# Mutating a helical minibinder against a DUF4298 protein

The starting design is an 88-residue minibinder that rests its second and third helices against a largely helical site on a DUF4298 domain-containing protein from Pseudomonadota.

Target: MNITPEQAQRRIDEIQALYRRWLDLLPALEDAQAQWRQAADIMAELDRFYATEYMPYCNAVSDGLPVSLHTQGEYSVLSEDALFNAFGDHYRIAWQWLRLATAALDPDNRA

Starting design: MSKEELLELFEEDLVEYKKFILELKEEVPEESKPYLFFILYKLDDYREMARKSDDKRMIRRAFRLVDRVVRKAAKKFGRKFDFRRRLR

Predicted structure:
């Protein structure tokens, strides 16, 4: 293969730019993993609440338990869908991470 | 109706709700199937919540959650769910 200086320079510059973009992405990717670990801890506690306490608390509020369900703009955790949707989102994102990681590690993707 | 009779009715209606989700799963794109598996998983959670309850009101509430999530799935994928549940 004949490599001219011009062709070499163009390819090196192209690869250098890609490597720079990778270095820019890397800290964000590591931060996303840290945030995912935090999310997993939050979801585990929400799941425990939903499995054993959600329905009793809903019934108590319906029976007149004098508590406030005010929020800061988000739906109440005693609403019908808030926690259900959160569990669904968490499940969906977990599968998306798995598919992305599998694709990156699959040796057949080297072809 | 006794708690035991109510739970039996829950199980009978749940079979039809699960059957619908399983049929829907075979009709949707591959990337949508994890959502329907999630639905099936939650249906089993509601079943266990009902079975653990001493309160008929909570058994009925658990099935309303079953009904709601299955009908949301039907709407999401443009399908009709016409089953008339007996558990109210």
């Amino acid at each position: 293969m004949n490599i001219t200086p011009e062709q070499a320079q163009r390819r090196i510059d192209e690869i250098q730019a890609l490597y720079r973009r990778w270095l820019d992405l890397l800290p964000a990717l590591e931060d996303a993993q840290a945030q995912w670990r935090q999310a997993a801890d939050i979801m585990a506690e929400l799941d425990r609440f939903y499995a054993t306490e959600y329905m009793p608390y809903c019934n108590a509020v319906s029976d007149g338990l004098p508590v406030s369900l005010h929020t800061q703009g988000e739906y109440s955790v005693l609403s019908e869908d808030a926690l259900f949707n959160a569990f669904g989102d968490h499940y969906r994102i977990a599968w998306q991470w798995l598919r992305l990681a599998t694709a990156a590690l699959d040796p057949d993707n080297r072809a | 109706m006794s708690k035991e009779e109510l739970l039996e009715l829950f199980e009978e209606d749940l079979v039809e709700y699960k059957k619908f989700i399983l049929e829907l799963k075979e009709e949707v794109p591959e990337e949508s199937k994890p959502y329907l598996f999630f639905i099936l998983y939650k249906l089993d959670d509601y079943r266990e919540m009902a079975r653990k309850s001493d309160d008929k009101r909570m058994i009925r509430r658990a099935f309303r959650l079953v009904d709601r999530v299955v009908r949301k799935a039907a709407k999401k994928f443009g399908r009709k769910f016409d089953f008339r549940r007996r558990l109210r």

All structures and effects on binding described here come from computation, not experiment.

On helix 2, binder F38 lies against target F84, F87, G88 and Y91, while binder Y46 and M49 meet target Y50. On helix 3, binder M58, R61, A62 and L65 gather around target M55. Salt bridges link binder R57 to target D63, binder R68 to target E80 and D81, and binder K72 to target D81. Mutations are always in the binder, and each design is built from and compared with the best design so far.

## Around target F84 and M55

D44E+V69A is predicted to boost binding. Binder position 44, on helix 2, has no lasting target contact with either side chain. On helix 3, A69 touches target F84 as valine did, and that ring gains binder K72 as a neighbor while losing binder I39. The smaller alanine may let helix 3 settle differently, though the two mutations are not tested apart. Both are carried forward.

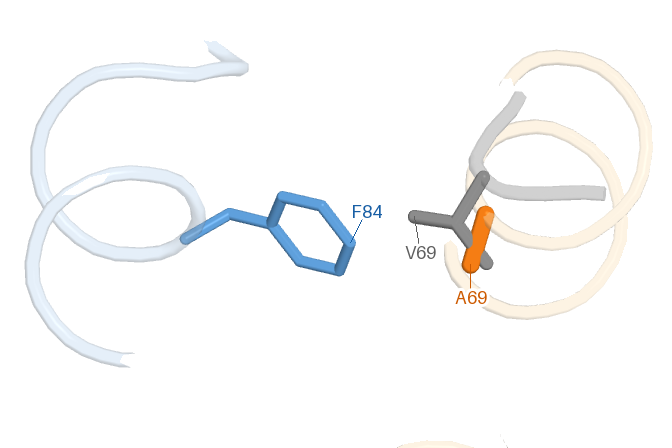
V69A beside target F84, with the old side chain in gray, the new one in orange and the target in blue. Dashes in these pictures mark polar contacts in a single prediction; the discussion ignores those that don't recur across predictions.

With R61T+A69L+K72E, predicted affinity is far lower, and the binder has no reliable placement. All three sites are on helix 3. Binder R61 had touched target M55 and hydrogen-bonded to target N59, a reach threonine probably lacks. Leucine adds bulk beside target F84, and glutamate puts a negative charge where binder K72 paired with target D81. Any of these could contribute.

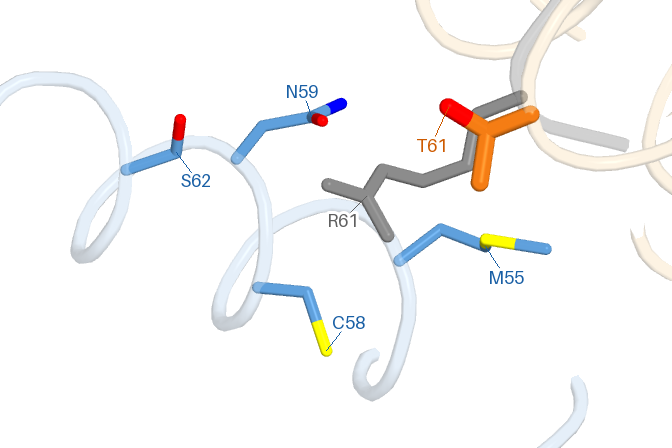
R61T with target M55, C58, N59 and S62.

K42R+M49A+M58K is predicted to destabilize the complex greatly. No trustworthy bound structure emerges, so only the old contacts offer clues. Binder K42 lay against target F84, and both methionines touched target M55. Shortening one methionine and charging the other plausibly removes nonpolar cover from that patch.

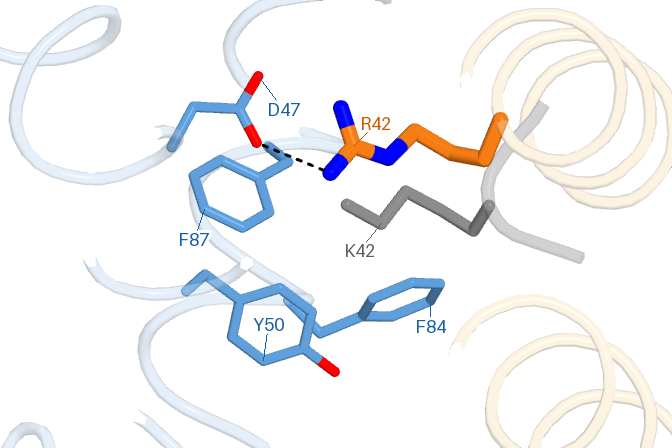
K42R with target D47, Y50, F84 and F87.

F38V+A69N is predicted to diminish binding sharply, leaving the binder's position uncertain. Valine is probably too short to span the surface from target F84 to Y91 as binder F38 does. Asparagine also brings a polar amide to the spot where binder A69 met target F84, so both mutations disturb that ring's surroundings.

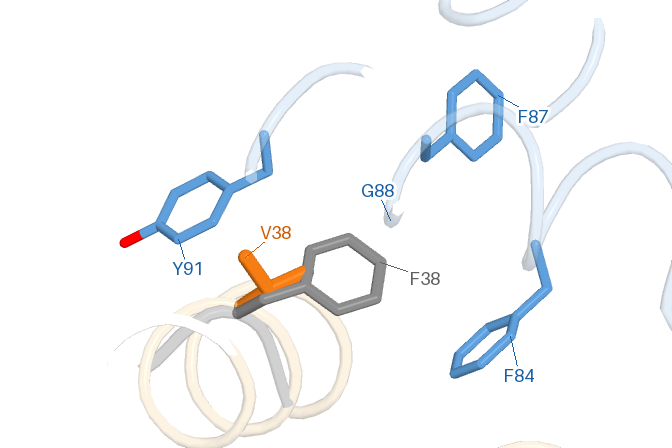
F38V with target F84, F87, G88 and Y91, the variant superimposed on the earlier design's pose.

Predicted affinity is much lower for Y46L+A62E+K72A, which yields no dependable model of the complex. Leucine cannot make the hydrogen bond from binder Y46 to target Y50. Glutamate places a charge where binder A62 touched target M55, and alanine cannot keep binder K72's salt bridge to target D81. Their separate costs are unknown.

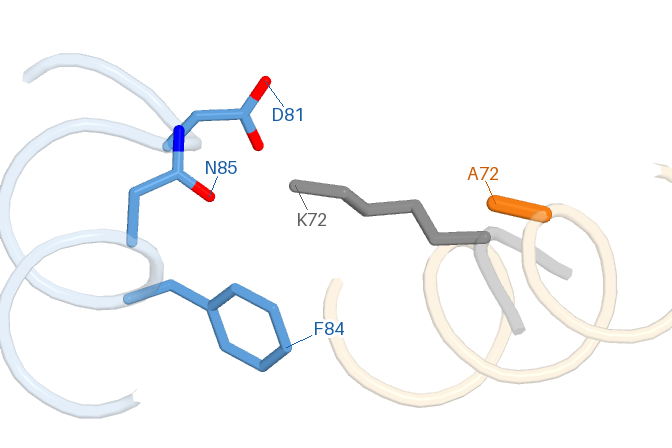
K72A with target D81, F84 and N85, the variant overlaid on the earlier design's pose.

M58H+A69S is predicted to diminish binding. Binder H58 keeps methionine's contacts with target M55 and P56 and adds a hydrogen bond to target N59. Binder S69 still touches target F84, and binder M49 gains contact with target Y50. These contacts do not explain the decline, although a hydroxyl against a phenyl ring or a rigid histidine in place of methionine could carry a cost.

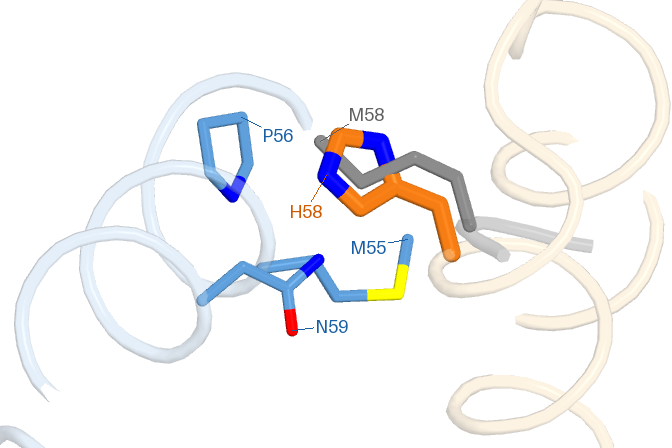
M58H with target M55, P56 and N59.

F38D+R68M is predicted to destabilize the complex severely, and no binding arrangement can be assigned with confidence. Aspartate brings a short, charged side chain to the largely aromatic surface that binder F38 covered. On helix 3, neutral methionine cannot replace binder R68's salt bridges to target E80 and D81.

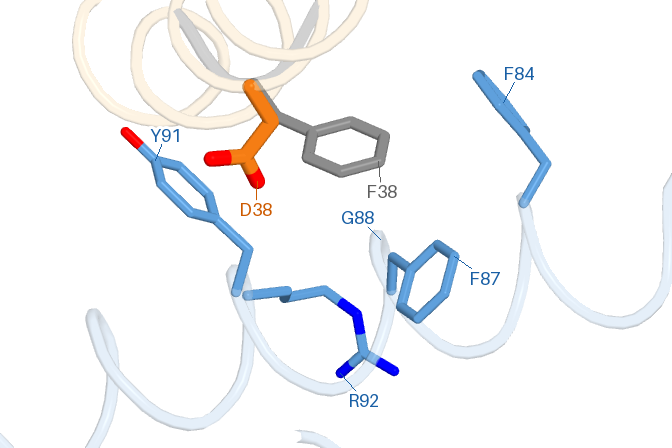
F38D with target F84, F87, G88, Y91 and R92, the variant placed on the earlier design's pose.

## Helix 2 near target D47 and Y50

For D45K, predicted affinity is lower. Binder D45 sits close to the like-charged target D47, so lysine would seem a natural fit. Yet the variant has no reliable bound structure, and the old contact does not account for the result.

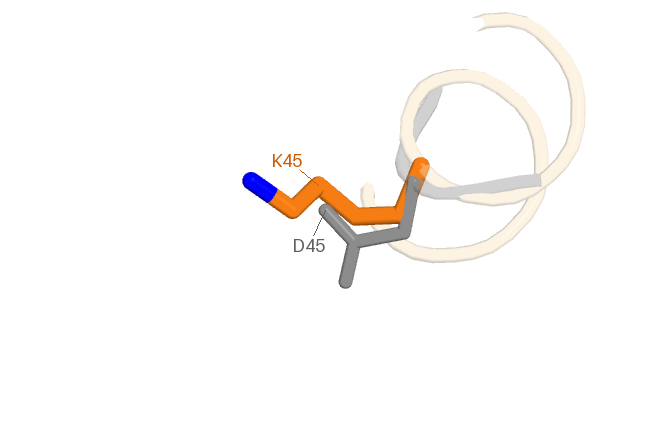
D45K, with no target residue near enough to be drawn.

K42M+D45K+R84E is predicted to stabilize the complex. Binder K42 touched only target F84, whereas M42 also reaches target Y50 and F87, an aromatic setting that suits an uncharged, flexible side chain. Binder K45 now forms a salt bridge with target D47 and leans on target Y50. Binder position 84, in a loop, makes no steady contact before or after. Elsewhere, binder M49 gains target Y50 and binder L65 loses target M55.

Since D45K alone lowers predicted affinity, the gain evidently needs at least one of its companions. Removing the nearby positive charge at binder position 42 may help accommodate K45, but R84E could also contribute. All three mutations are carried forward.

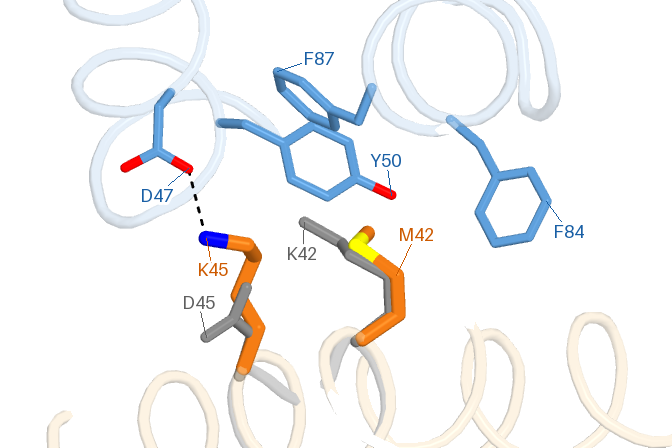
K42M and D45K with target D47, Y50, F84 and F87.

## The surface by target Y91 and the binder's periphery

F38M+R68V is predicted to diminish binding greatly, with no clear placement for the binder. Methionine is nonpolar but lacks the flat ring that binder F38 sets among target F84, F87 and Y91. Valine has neither the length nor the charge with which binder R68 engages target E80 and D81.

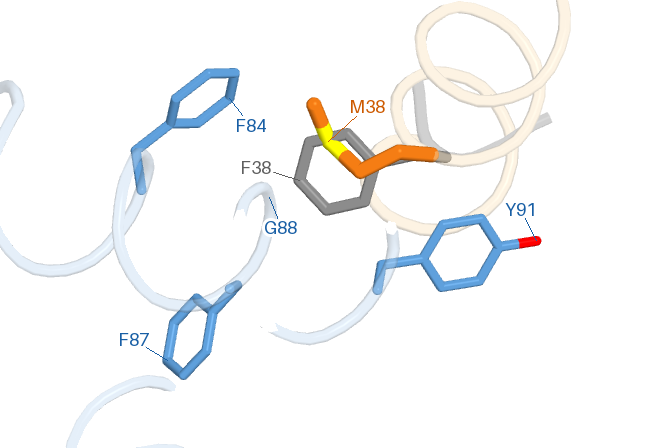
F38M with target F84, F87, G88 and Y91.

L9I leaves predicted affinity about the same. This position is on binder helix 1, and neither isomer makes sustained contact with the target, which fits the neutral result. The best design so far keeps leucine.

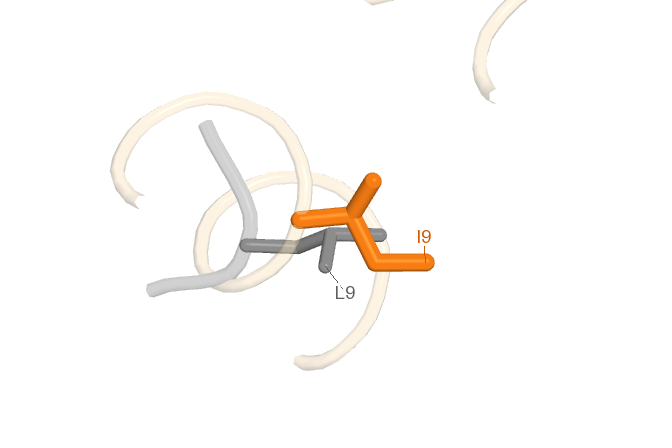
L9I, with no target residue close enough to show.

P34E+Y46D+L65F gives far lower predicted affinity. On helix 2, binder E34 keeps proline's contact with target W95 and adds a salt bridge to target R99. Binder D46 still hydrogen-bonds to target Y50 but loses the packing that tyrosine provided. On helix 3, F65 rests against target Y54 and M55, where leucine only grazed target Y50 and Y54.

Binder Y41 also gains target Y91, while binder M49 loses target A51 and binder R57 loses its hydrogen bond to target N59. The losses may outweigh the new contacts, but no single mutation can be blamed.

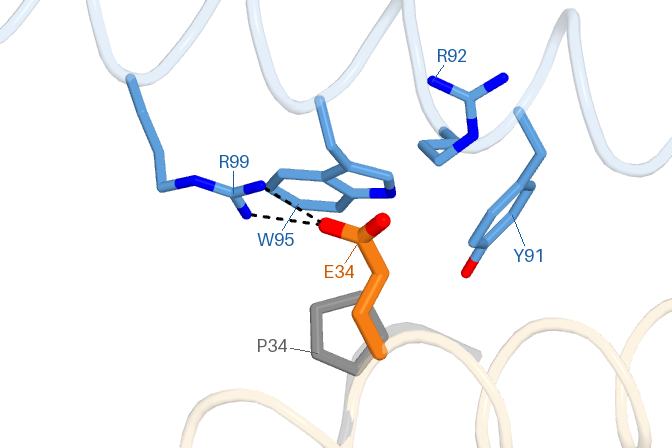
P34E with target Y91, R92, W95 and R99.

P34A+F38L is predicted to destabilize the complex substantially, and the binding geometry becomes uncertain. Binder P34 had touched target W95, next to the surface covered by binder F38. Both replacements are nonpolar, which suggests that ring shape, or proline's effect on the backbone, matters beyond hydrophobicity.

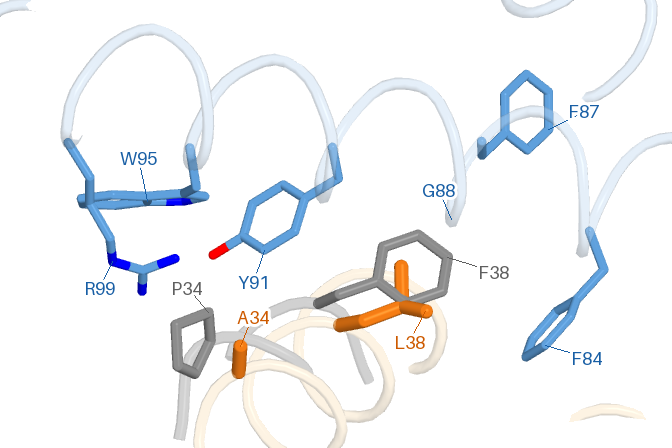
F38L and P34A with target F84, F87, G88, Y91, W95 and R99.

## Target N59, D63 and the aromatic face

R57Q is predicted to diminish binding. At the start of helix 3, binder R57 forms a salt bridge with target D63 and both touches and hydrogen-bonds to target N59. The shorter, neutral glutamine merely brushes N59. New contacts from binder M58 to target N59 and binder L65 to target M55 apparently do not compensate. This lone mutation gives direct support for arginine here.

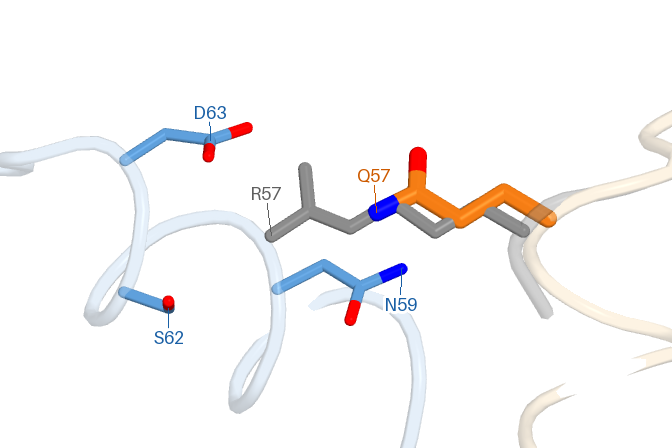
R57Q with target N59, S62 and D63.

With F38Y+R57M+K72I, predicted affinity is far lower and the complex cannot be modelled reliably. Tyrosine retains the ring at binder position 38 but adds a hydroxyl that may not fit. The other mutations remove the charges that paired with target D63 and D81, so tyrosine cannot be judged separately.

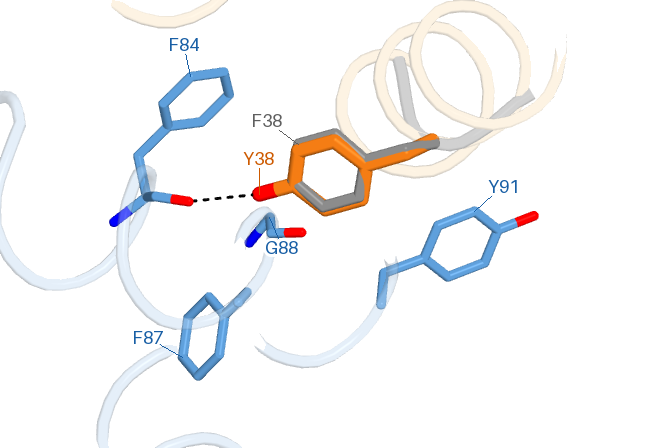
F38Y with target F84, F87, G88 and Y91.

F38M+R68M is predicted to diminish binding steeply. Binder M38 retains target G88 and Y91 but loses F84 and F87. Binder M68 touches target E80 and F84, without arginine's salt bridges. Added contacts from binder F37 to target Y91 and binder K72 to target D81 seem a poor exchange for the lost aromatic packing and charge pairing.

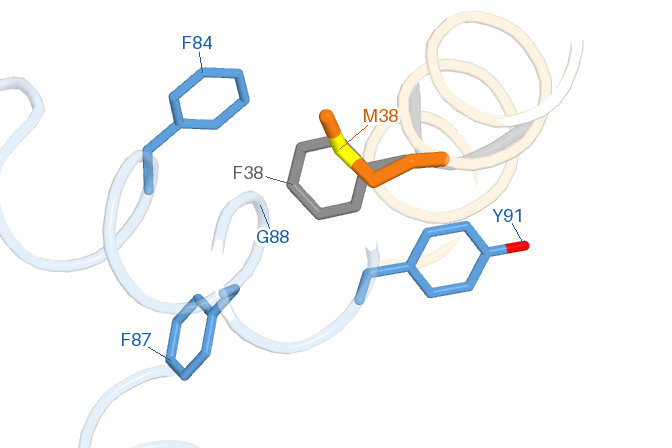
F38M with target F84, F87, G88 and Y91.

Y46W is predicted to destabilize the complex. Tryptophan keeps a hydrogen bond to target Y50, but its larger ring lies against target F84 instead of Y50. Binder I39 regains target F84, while binder R57 loses its hydrogen bond to target N59. The extra bulk may shift the binder enough to disturb that distant contact.

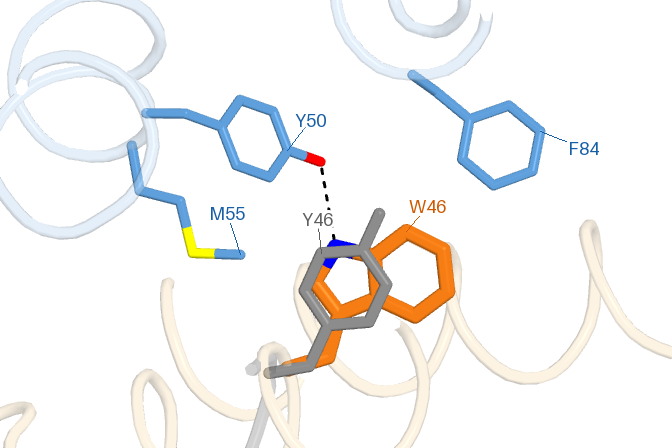
Y46W with target Y50, M55 and F84.

M58S is predicted to boost binding. Binder S58 keeps contact with target M55, gives up target P56 and hydrogen-bonds to target N59. Binder L65 gains target E80, and binder A62 loses target M55. Histidine made a hydrogen bond to N59 too, in a design with lower predicted affinity that also carried A69S, so that bond is no guarantee. Serine's small size may be what lets helix 3 seat better. The mutation is kept.

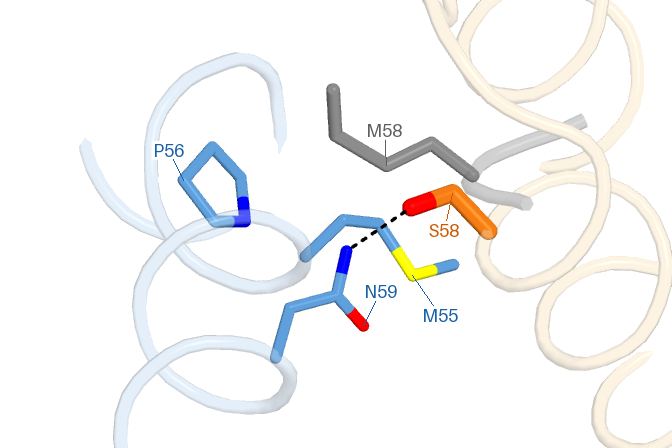
M58S with target M55, P56 and N59.

## The complete interface

The best design overall carries K42M+D44E+D45K+M58S+V69A+R84E. Its predicted affinity is far higher than that of the starting design, and its interface is modelled with confidence.

Final design: MSKEELLELFEEDLVEYKKFILELKEEVPEESKPYLFFILYMLEKYREMARKSDDKRSIRRAFRLVDRAVRKAAKKFGRKFDFERRLR

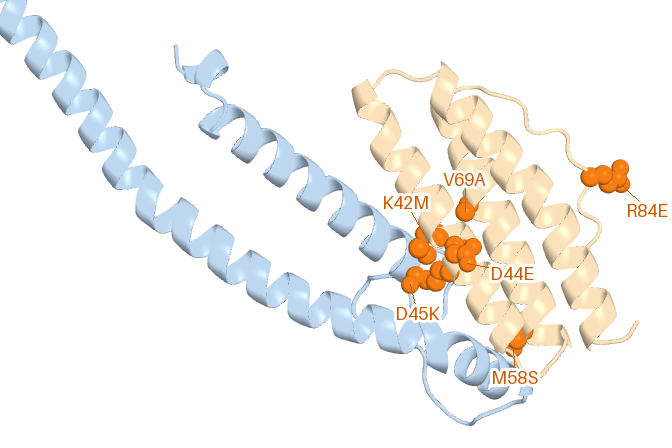
The whole final complex, with the target in pale blue, the binder in pale orange and side chains that differ from the start as orange spheres.

Along helix 2, the predictions favor nonpolar cover for the target's aromatic residues: binder P34 against target W95, F38 across target F84, F87, G88 and Y91, and M42 against target F84 and F87. Every design replacing F38 has far lower predicted affinity, though each carries other mutations too. Target Y50 is suited by binder Y46, which supplies both ring contact and a hydrogen bond, with binder M49 bridging to target A51 and M55.

Along helix 3, they favor a small hydrogen-bonding serine at binder position 58, where it joins binder D55, R57 and R61 around target N59. A small nonpolar alanine at binder position 69 appears to suit target F84. The acidic residues call for long, positive side chains: binder R57 for target D63, R68 for target E80 and D81, and K72 for target D81. On helix 2, binder K45 pairs with target D47, but is favored only in the design that also has M42 and E84.

The predictions argue against neutralizing binder R57 or enlarging Y46 to tryptophan and, less directly, against replacing F38 or removing the charges at binder positions 68 and 72. They favor salt bridges and hydrogen bonds that come with the aromatic packing intact.